A helical minibinder against a Vibrio phage tail tube protein

The starting design was an 82-residue, four-helix minibinder that laid its second helix along a surface formed mostly by strands of the target, a phage tail tube protein from Vibrio. All structures and shifts in binding described here were computed, and none was measured.

Target sequence: MSILGIVTIRVNGKAIQSTGGAELDLGGKEREAVVGGGRVLGSKATYKAPNLSVKVAVDANTNFNELQELTDATVDFEADSGHRFLLNRAFRTSTIKISESDGSYNFDMSAYTAEQV

Starting binder: SSPEQLLAILEYFANDPAPRKQEIAAEVLVLFYEVIEENEEEGGGEEDEEDREIRAAIERILRKNPQVAARFEEIRRRRRQQ

Residues below belong to the binder unless assigned to the target. In the middle of the interface, L6, I9 and F13 of helix 1 joined I24, V28, L31, F32 and V35 of helix 2 to cover an aromatic patch, target Y47, F91 and Y112. At one end, R20 and K21 lay against target T71, and E27 formed a salt bridge with target R89. At the other, E38 and E42 met target R31, N39 hydrogen-bonded to the backbone of target A45, and D48, E50 and D51 gathered around target K44. Each variant was built on the best design so far, called the reference, and compared with it.

1. As for E38F+D48G, the binder was predicted to end up binding far worse, and the start remained the reference. E38 in helix 2 had formed salt bridges with target K29 and R31, and the loop residue D48 with target K44. Neither replacement carries a charge, which probably mattered on so basic a surface, but the variant could not be placed reliably on the target.

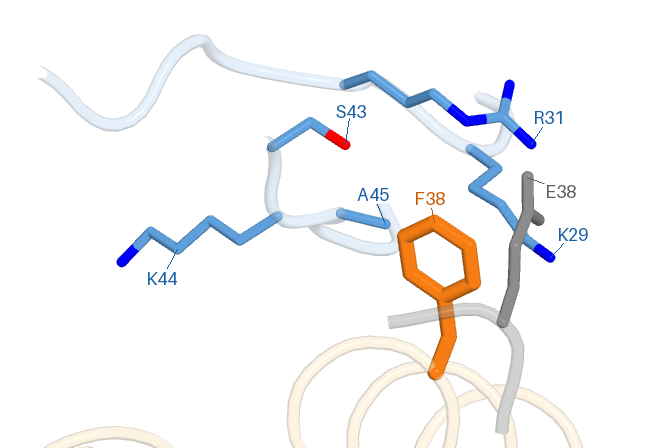
E38F beside target K29, R31 and K44, with the old side chain gray, the new one orange and target residues blue. Here and below, any dashes link polar atoms that lie close in one sampled model; the text counts only contacts that most of the models share.

2. With R20S+E27M in place, the modelled binder plausibly bound better, and it became the reference. Early in helix 2, the smaller S20 kept arginine's contact with target D72 but let go of target T71. M27 gave up the salt bridge and rested against target R89 and Y112. Methionine may suit the arginine stem and tyrosine ring, and losing R20 may have eased repulsion near target R89, though neither change was tested alone.

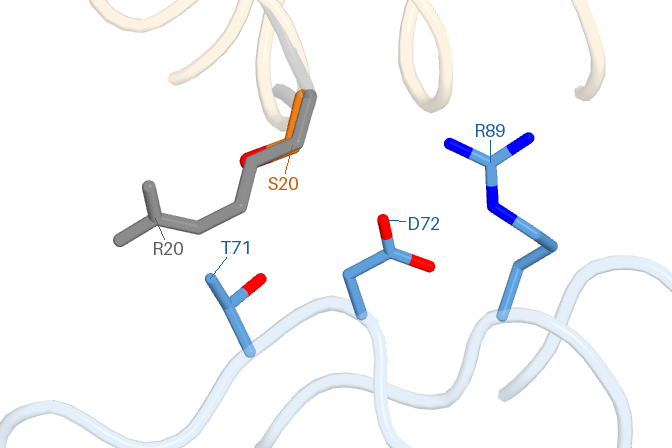
R20S with target T71, D72 and R89.

3. Once L6R+E42D was in the sequence, predicted affinity was much lower, and the pair was dropped. L6 had leaned on target F91, while E42, late in helix 2, had paired with target R31. No dependable binding geometry emerged. A charge on the aromatic patch and an acid with shorter reach were both possible causes.

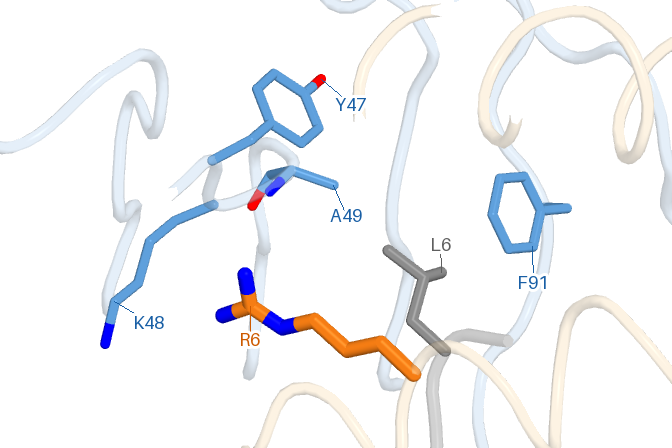
L6R with target Y47, K48, A49 and F91.

4. The computed effect of L6Y+F13Y on binding was a large decrease, so the reference stood. Both helix 1 residues had touched target F91. Y6 lay against target A49 instead, while Y13 stayed on the ring and added a hydrogen bond to the backbone of target R92. I24 gained target T71 and V28 gained target F91, but S20 lost target D72, suggesting that the binder had settled differently.

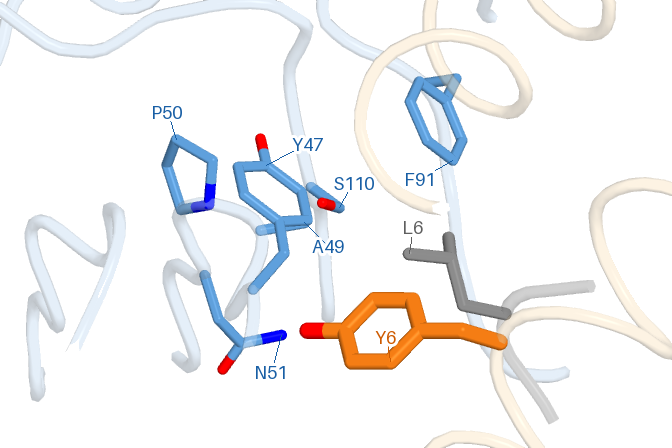
L6Y among target Y47, A49, F91 and S110.

5. As for F13Y alone, the binder came out binding worse in the prediction, and the change was not kept. Y13 again reached the backbone of target R92, and I24 again met target T71. However, L6 left target F91 for target Y47 and A49, and S20 lost target D72. The new hydrogen bond apparently did not repay the disturbed packing. The steeper fall in variant 4 suggests that L6Y had added a cost there.

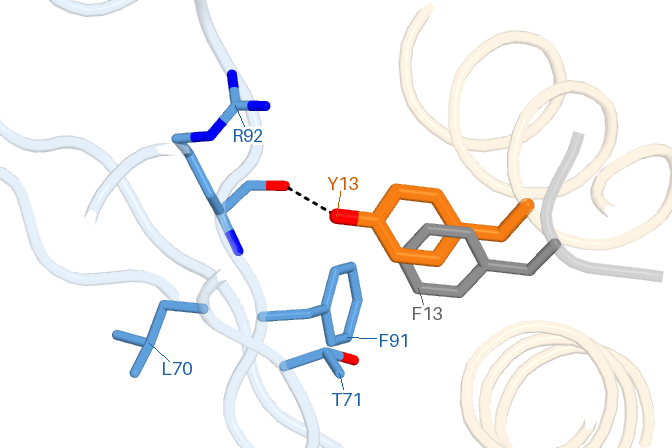
F13Y beside target T71, F91 and R92.

6. With F13K+L31M+R79Y in place, the binder was expected to bind less well, and the reference was retained. K13 still touched target F91, and M31 kept leucine's contacts with target Y47 and Y112. In helix 4, Y79 lost arginine's glancing contact with target Y112, and elsewhere S20 left target D72. Lysine may cover an aromatic ring less well than phenylalanine, but the three changes could not be separated.

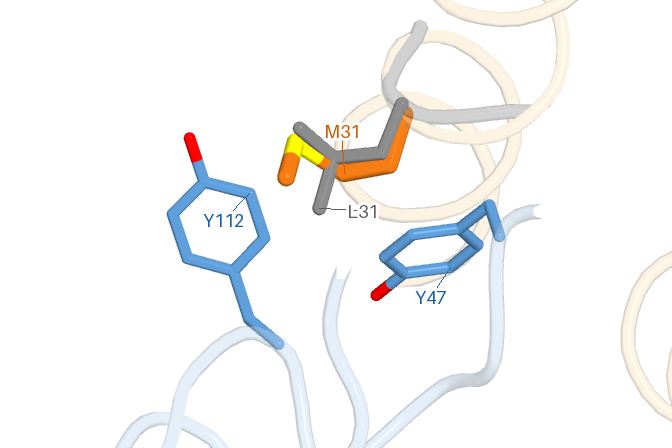
L31M with target Y47 and Y112.

7. Once L6F+E23A was introduced, computed affinity was essentially unchanged, and neither change was carried forward. F6 held on to target F91 and also reached target A49 and S110. A23 in helix 2 only grazed target R89, as the glutamate had. Position 6 thus seemed to have room for a larger nonpolar group, although the wider contact brought no evident gain.

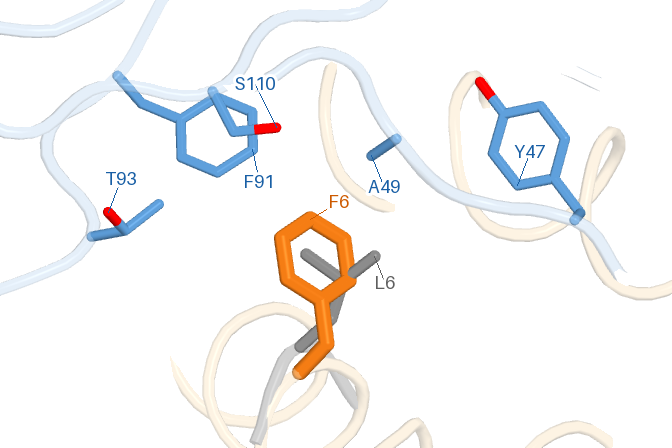
L6F among target Y47, A49, F91 and S110.

8. For I9L, the predicted shift in binding was negligible, and isoleucine stayed. Either side chain at this helix 1 position rested on target F91 and T93. The two are equal in size and similarly hydrophobic, so the site appeared indifferent to where the chain branched.

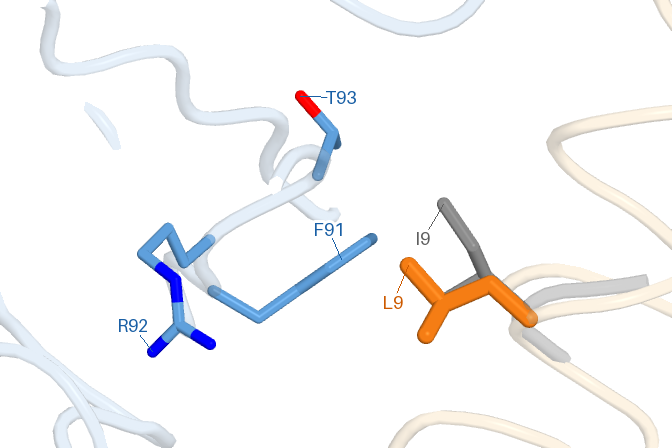
I9L beside target F91, R92 and T93.

9. As for N39M+D48K, the binder ended up with far weaker predicted binding, and the pair was discarded. Methionine cannot reproduce the hydrogen bond from N39 in helix 2 to the backbone of target A45, and K48 put a positive charge where an acid had paired with target K44. Either could have hurt, but the modelled complex was too uncertain to show new contacts.

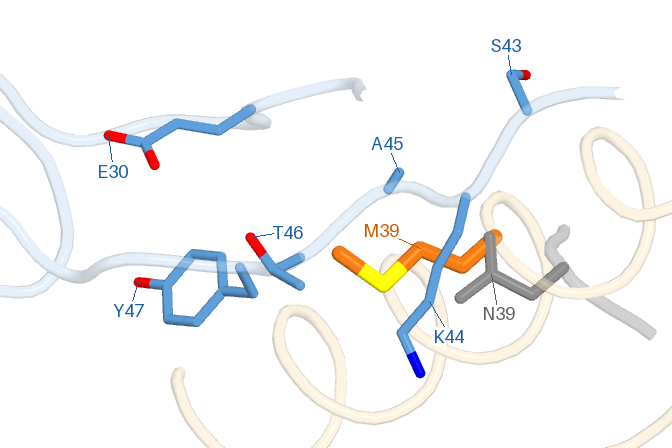
N39M, with the variant laid onto the earlier design's pose, near target K44, A45, T46 and Y47.

10. With D51Q in place, the binder plausibly held the target better in the calculation, and this became the reference. In helix 3, a salt bridge to target K44 gave way to a light brush against target K44 and A45, and K21 eased off target T71. These contacts do not explain the gain. One possibility is that D48 and E50 already satisfied the lysine, and another acid only crowded like charges together.

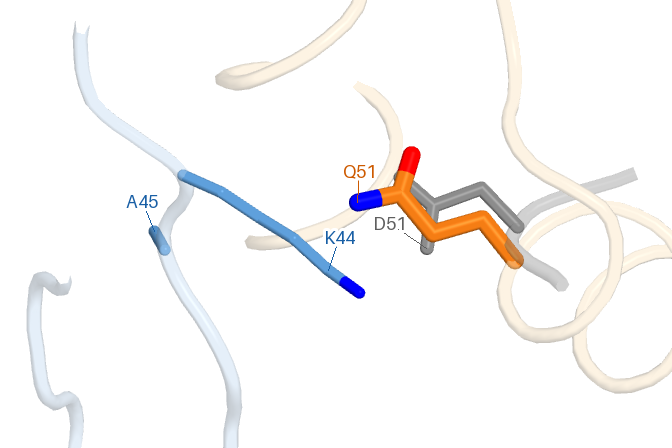
D51Q next to target K44 and A45.

11. Once V35A+Q51D was in the sequence, modelled affinity was lower, and the reference held. V35 in helix 2 had nestled among target K29, A45, T46 and Y47, whereas alanine scarcely reached target A45 and Y47. E38 also lost its packing against target K29. D51 restored the bridge to target K44, but this reversed the previous gain, so the loss cannot be pinned on the smaller alanine.

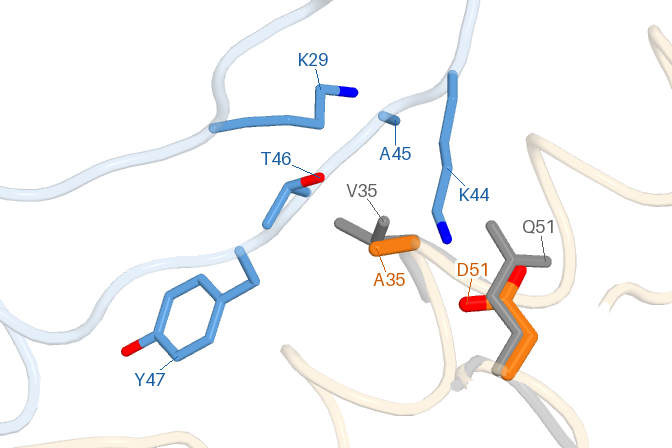
V35A+Q51D with target K29, K44, A45, T46 and Y47.

12. The computed effect of L6M+L31P on binding was an increase, and both changes entered the reference. M6 lay on target F91 as leucine had. P31 kept target Y47 but lost target Y112, and I24 came away from target R89. The contacts offer no clear reason for the gain. Proline usually strains or bends a helix, and might have altered how helix 2 sat, but its share cannot be separated from that of the flexible methionine.

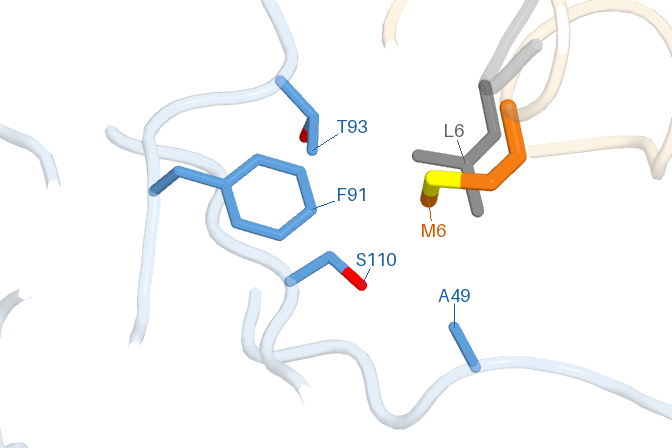
L6M among target A49, F91, T93 and S110.

13. As for K21H+F32S+E50S, the binder was predicted to bind much worse, and none of these was kept. H21 packed against and hydrogen-bonded to target T71, which lysine had only skimmed. Meanwhile, S32 nearly lost target Y47, and S50 in helix 3 gave up the salt bridge to target K44. Losing the aromatic packing, the charge pair or both probably outweighed anything histidine offered.

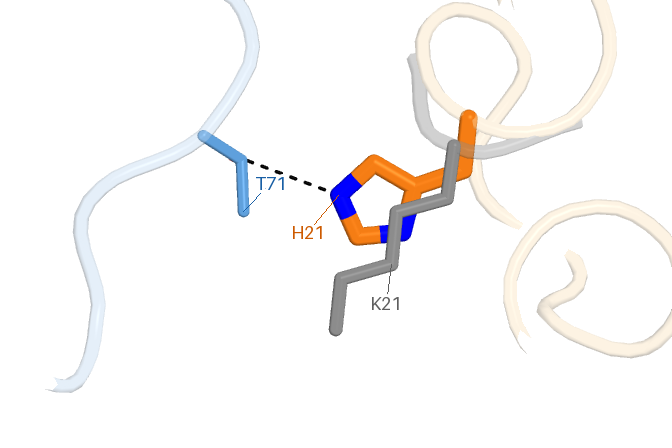
K21H beside target T71.

14. With E42Q in place, the modelled binder plausibly bound about as well as before, and E42 was retained. The salt bridge to target R31 became a hydrogen bond to the same arginine. Glutamine has glutamate's reach, so a polar contact without a full charge seemed sufficient here.

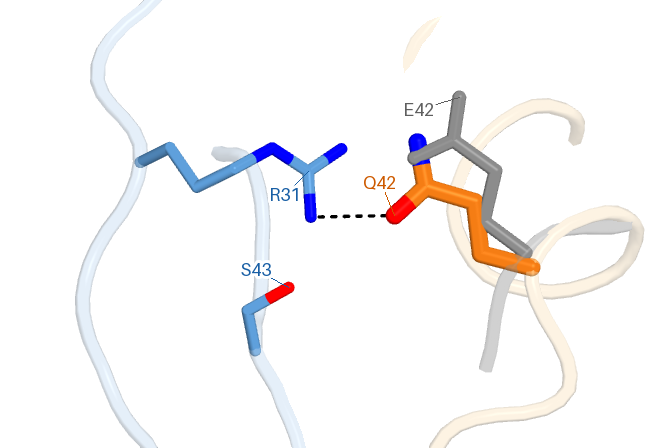
E42Q with target R31 and S43.

15. Once E38A+N39D was introduced, predicted affinity fell sharply, leaving the reference as it was. Alanine removed the acid that had bridged target K29 and R31. Aspartate kept the shape of N39 but lacks its amide donor, which may have been needed at the backbone of target A45. With no trustworthy placement of the variant, both explanations remained inferences.

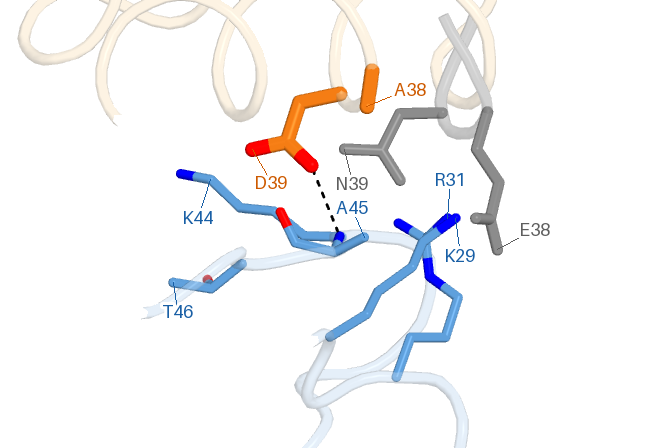
E38A+N39D near target K29, R31, K44 and A45.

16. For I24F+E38R, the calculation gave a large decrease in binding, and the pair was set aside. I24 had fitted against target D72 and F91, where a rigid ring may have been too bulky. R38 reversed the charge facing target K29 and R31, making repulsion likely. As with the earlier variants lacking E38, no convincing complex was found, although each also carried a second change.

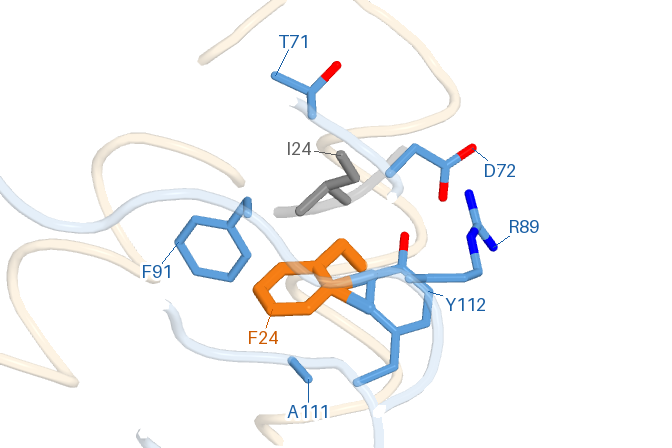
I24F among target D72, R89, F91 and Y112.

17. As for S20R+M27E+P31L, the binder ended up far worse in predicted binding, so S20, M27 and P31 stayed. R20 touched target D72 as serine had, E27 regained its salt bridge to target R89, and L31 again reached target Y112. I24 also returned to target R89, while R79 lost a hydrogen bond to target Y112. Restoring these starting residues undid parts of two earlier gains, but the contacts alone hardly explained so large a fall.

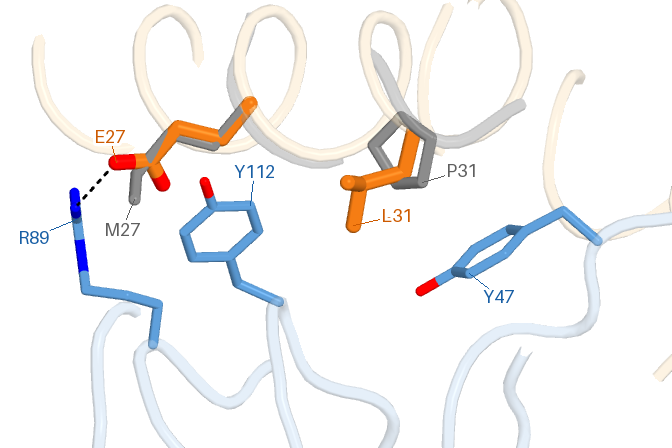
M27E+P31L with target Y47, R89 and Y112.

18. With E23D+Y33W+G43N in place, the binder was expected to bind better, and all three helix 2 changes passed into the reference. Though shorter, D23 formed a salt bridge with target R89, which E23 had merely brushed, and I24 regained its packing on that arginine. N43 hydrogen-bonded to the backbone of target S43, where glycine had made no lasting contact. Neither Y33 nor W33 engaged the target steadily. The new polar contacts may have fastened both ends of the helix, though no change was isolated.

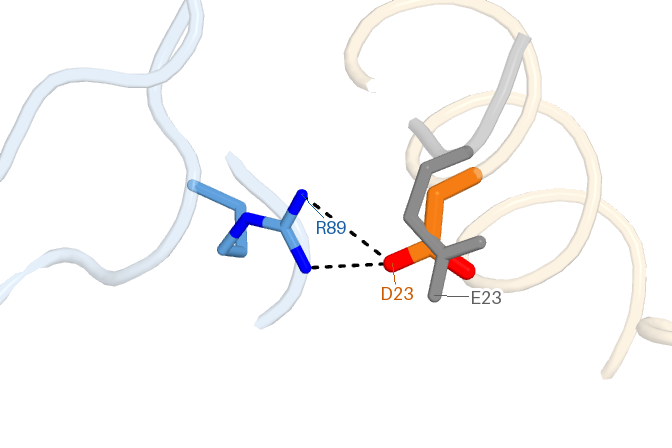
E23D beside target R89.

19. Once I9F+F13V was in the sequence, computed affinity was far lower, and the pair was not adopted. F9 kept isoleucine's contacts with target F91 and T93, but V13 no longer reached target F91. V28 picked up that ring, while S20 lost target D72. The short valine probably left a gap in the packing of helix 1, and extra bulk at position 9 may also have contributed.

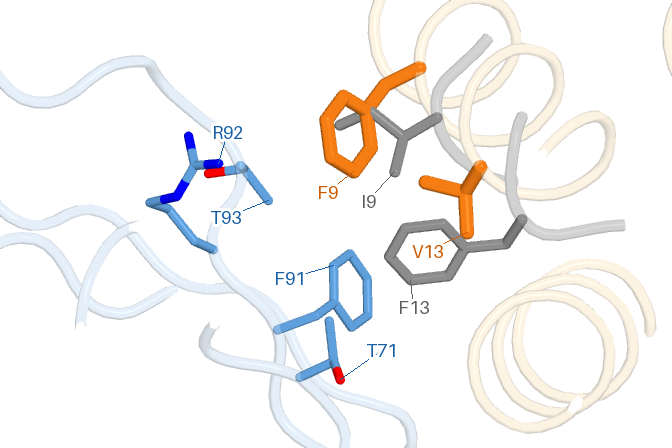
I9F+F13V with target T71, F91, R92 and T93.

The best design overall was variant 18, which carried L6M+R20S+E23D+E27M+L31P+Y33W+G43N+D51Q relative to the start. It was predicted to bind far better than the starting design, with a confidently modelled interface.

Final binder: SSPEQMLAILEYFANDPAPSKQDIAAMVLVPFWEVIEENEEENGGEEDEEQREIRAAIERILRKNPQVAARFEEIRRRRRQQ

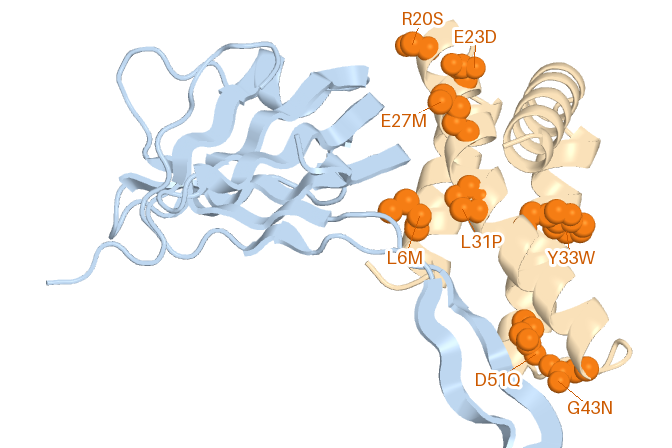
The whole final complex, with the target pale blue, the binder pale orange and side chains that differ from the start shown as orange spheres.

The predictions favored a nonpolar cover over target Y47, F91 and Y112, supplied by M6, I9, F13, I24, M27, V28, P31, F32 and V35. Position 9 accepted either isoleucine or leucine, and position 6 appeared to tolerate leucine, methionine or phenylalanine, whereas variants with arginine or tyrosine there fared badly. Position 13 did best as phenylalanine, with even an added hydroxyl costing predicted affinity. Toward target D72 and R89, the favored combination was a small S20, an acidic D23 and a nonpolar M27. Like P31, each of these arrived with other changes, so the support was for the combinations.

At the basic end, the predictions favored glutamate at 38 for target K29 and R31, glutamate or glutamine at 42 for target R31, and acids at 48 and 50 with a neutral glutamine at 51 around target K44. Asparagines at 39 and 43 engaged the target's backbone. The things to avoid, judged mostly from combined changes, were removing or reversing the charges at 38, 48 and 50, replacing N39, and shrinking the rings at 13 and 32. An added salt bridge or hydrogen bond did not by itself promise better predicted binding, particularly where it disturbed the packing on the aromatic patch.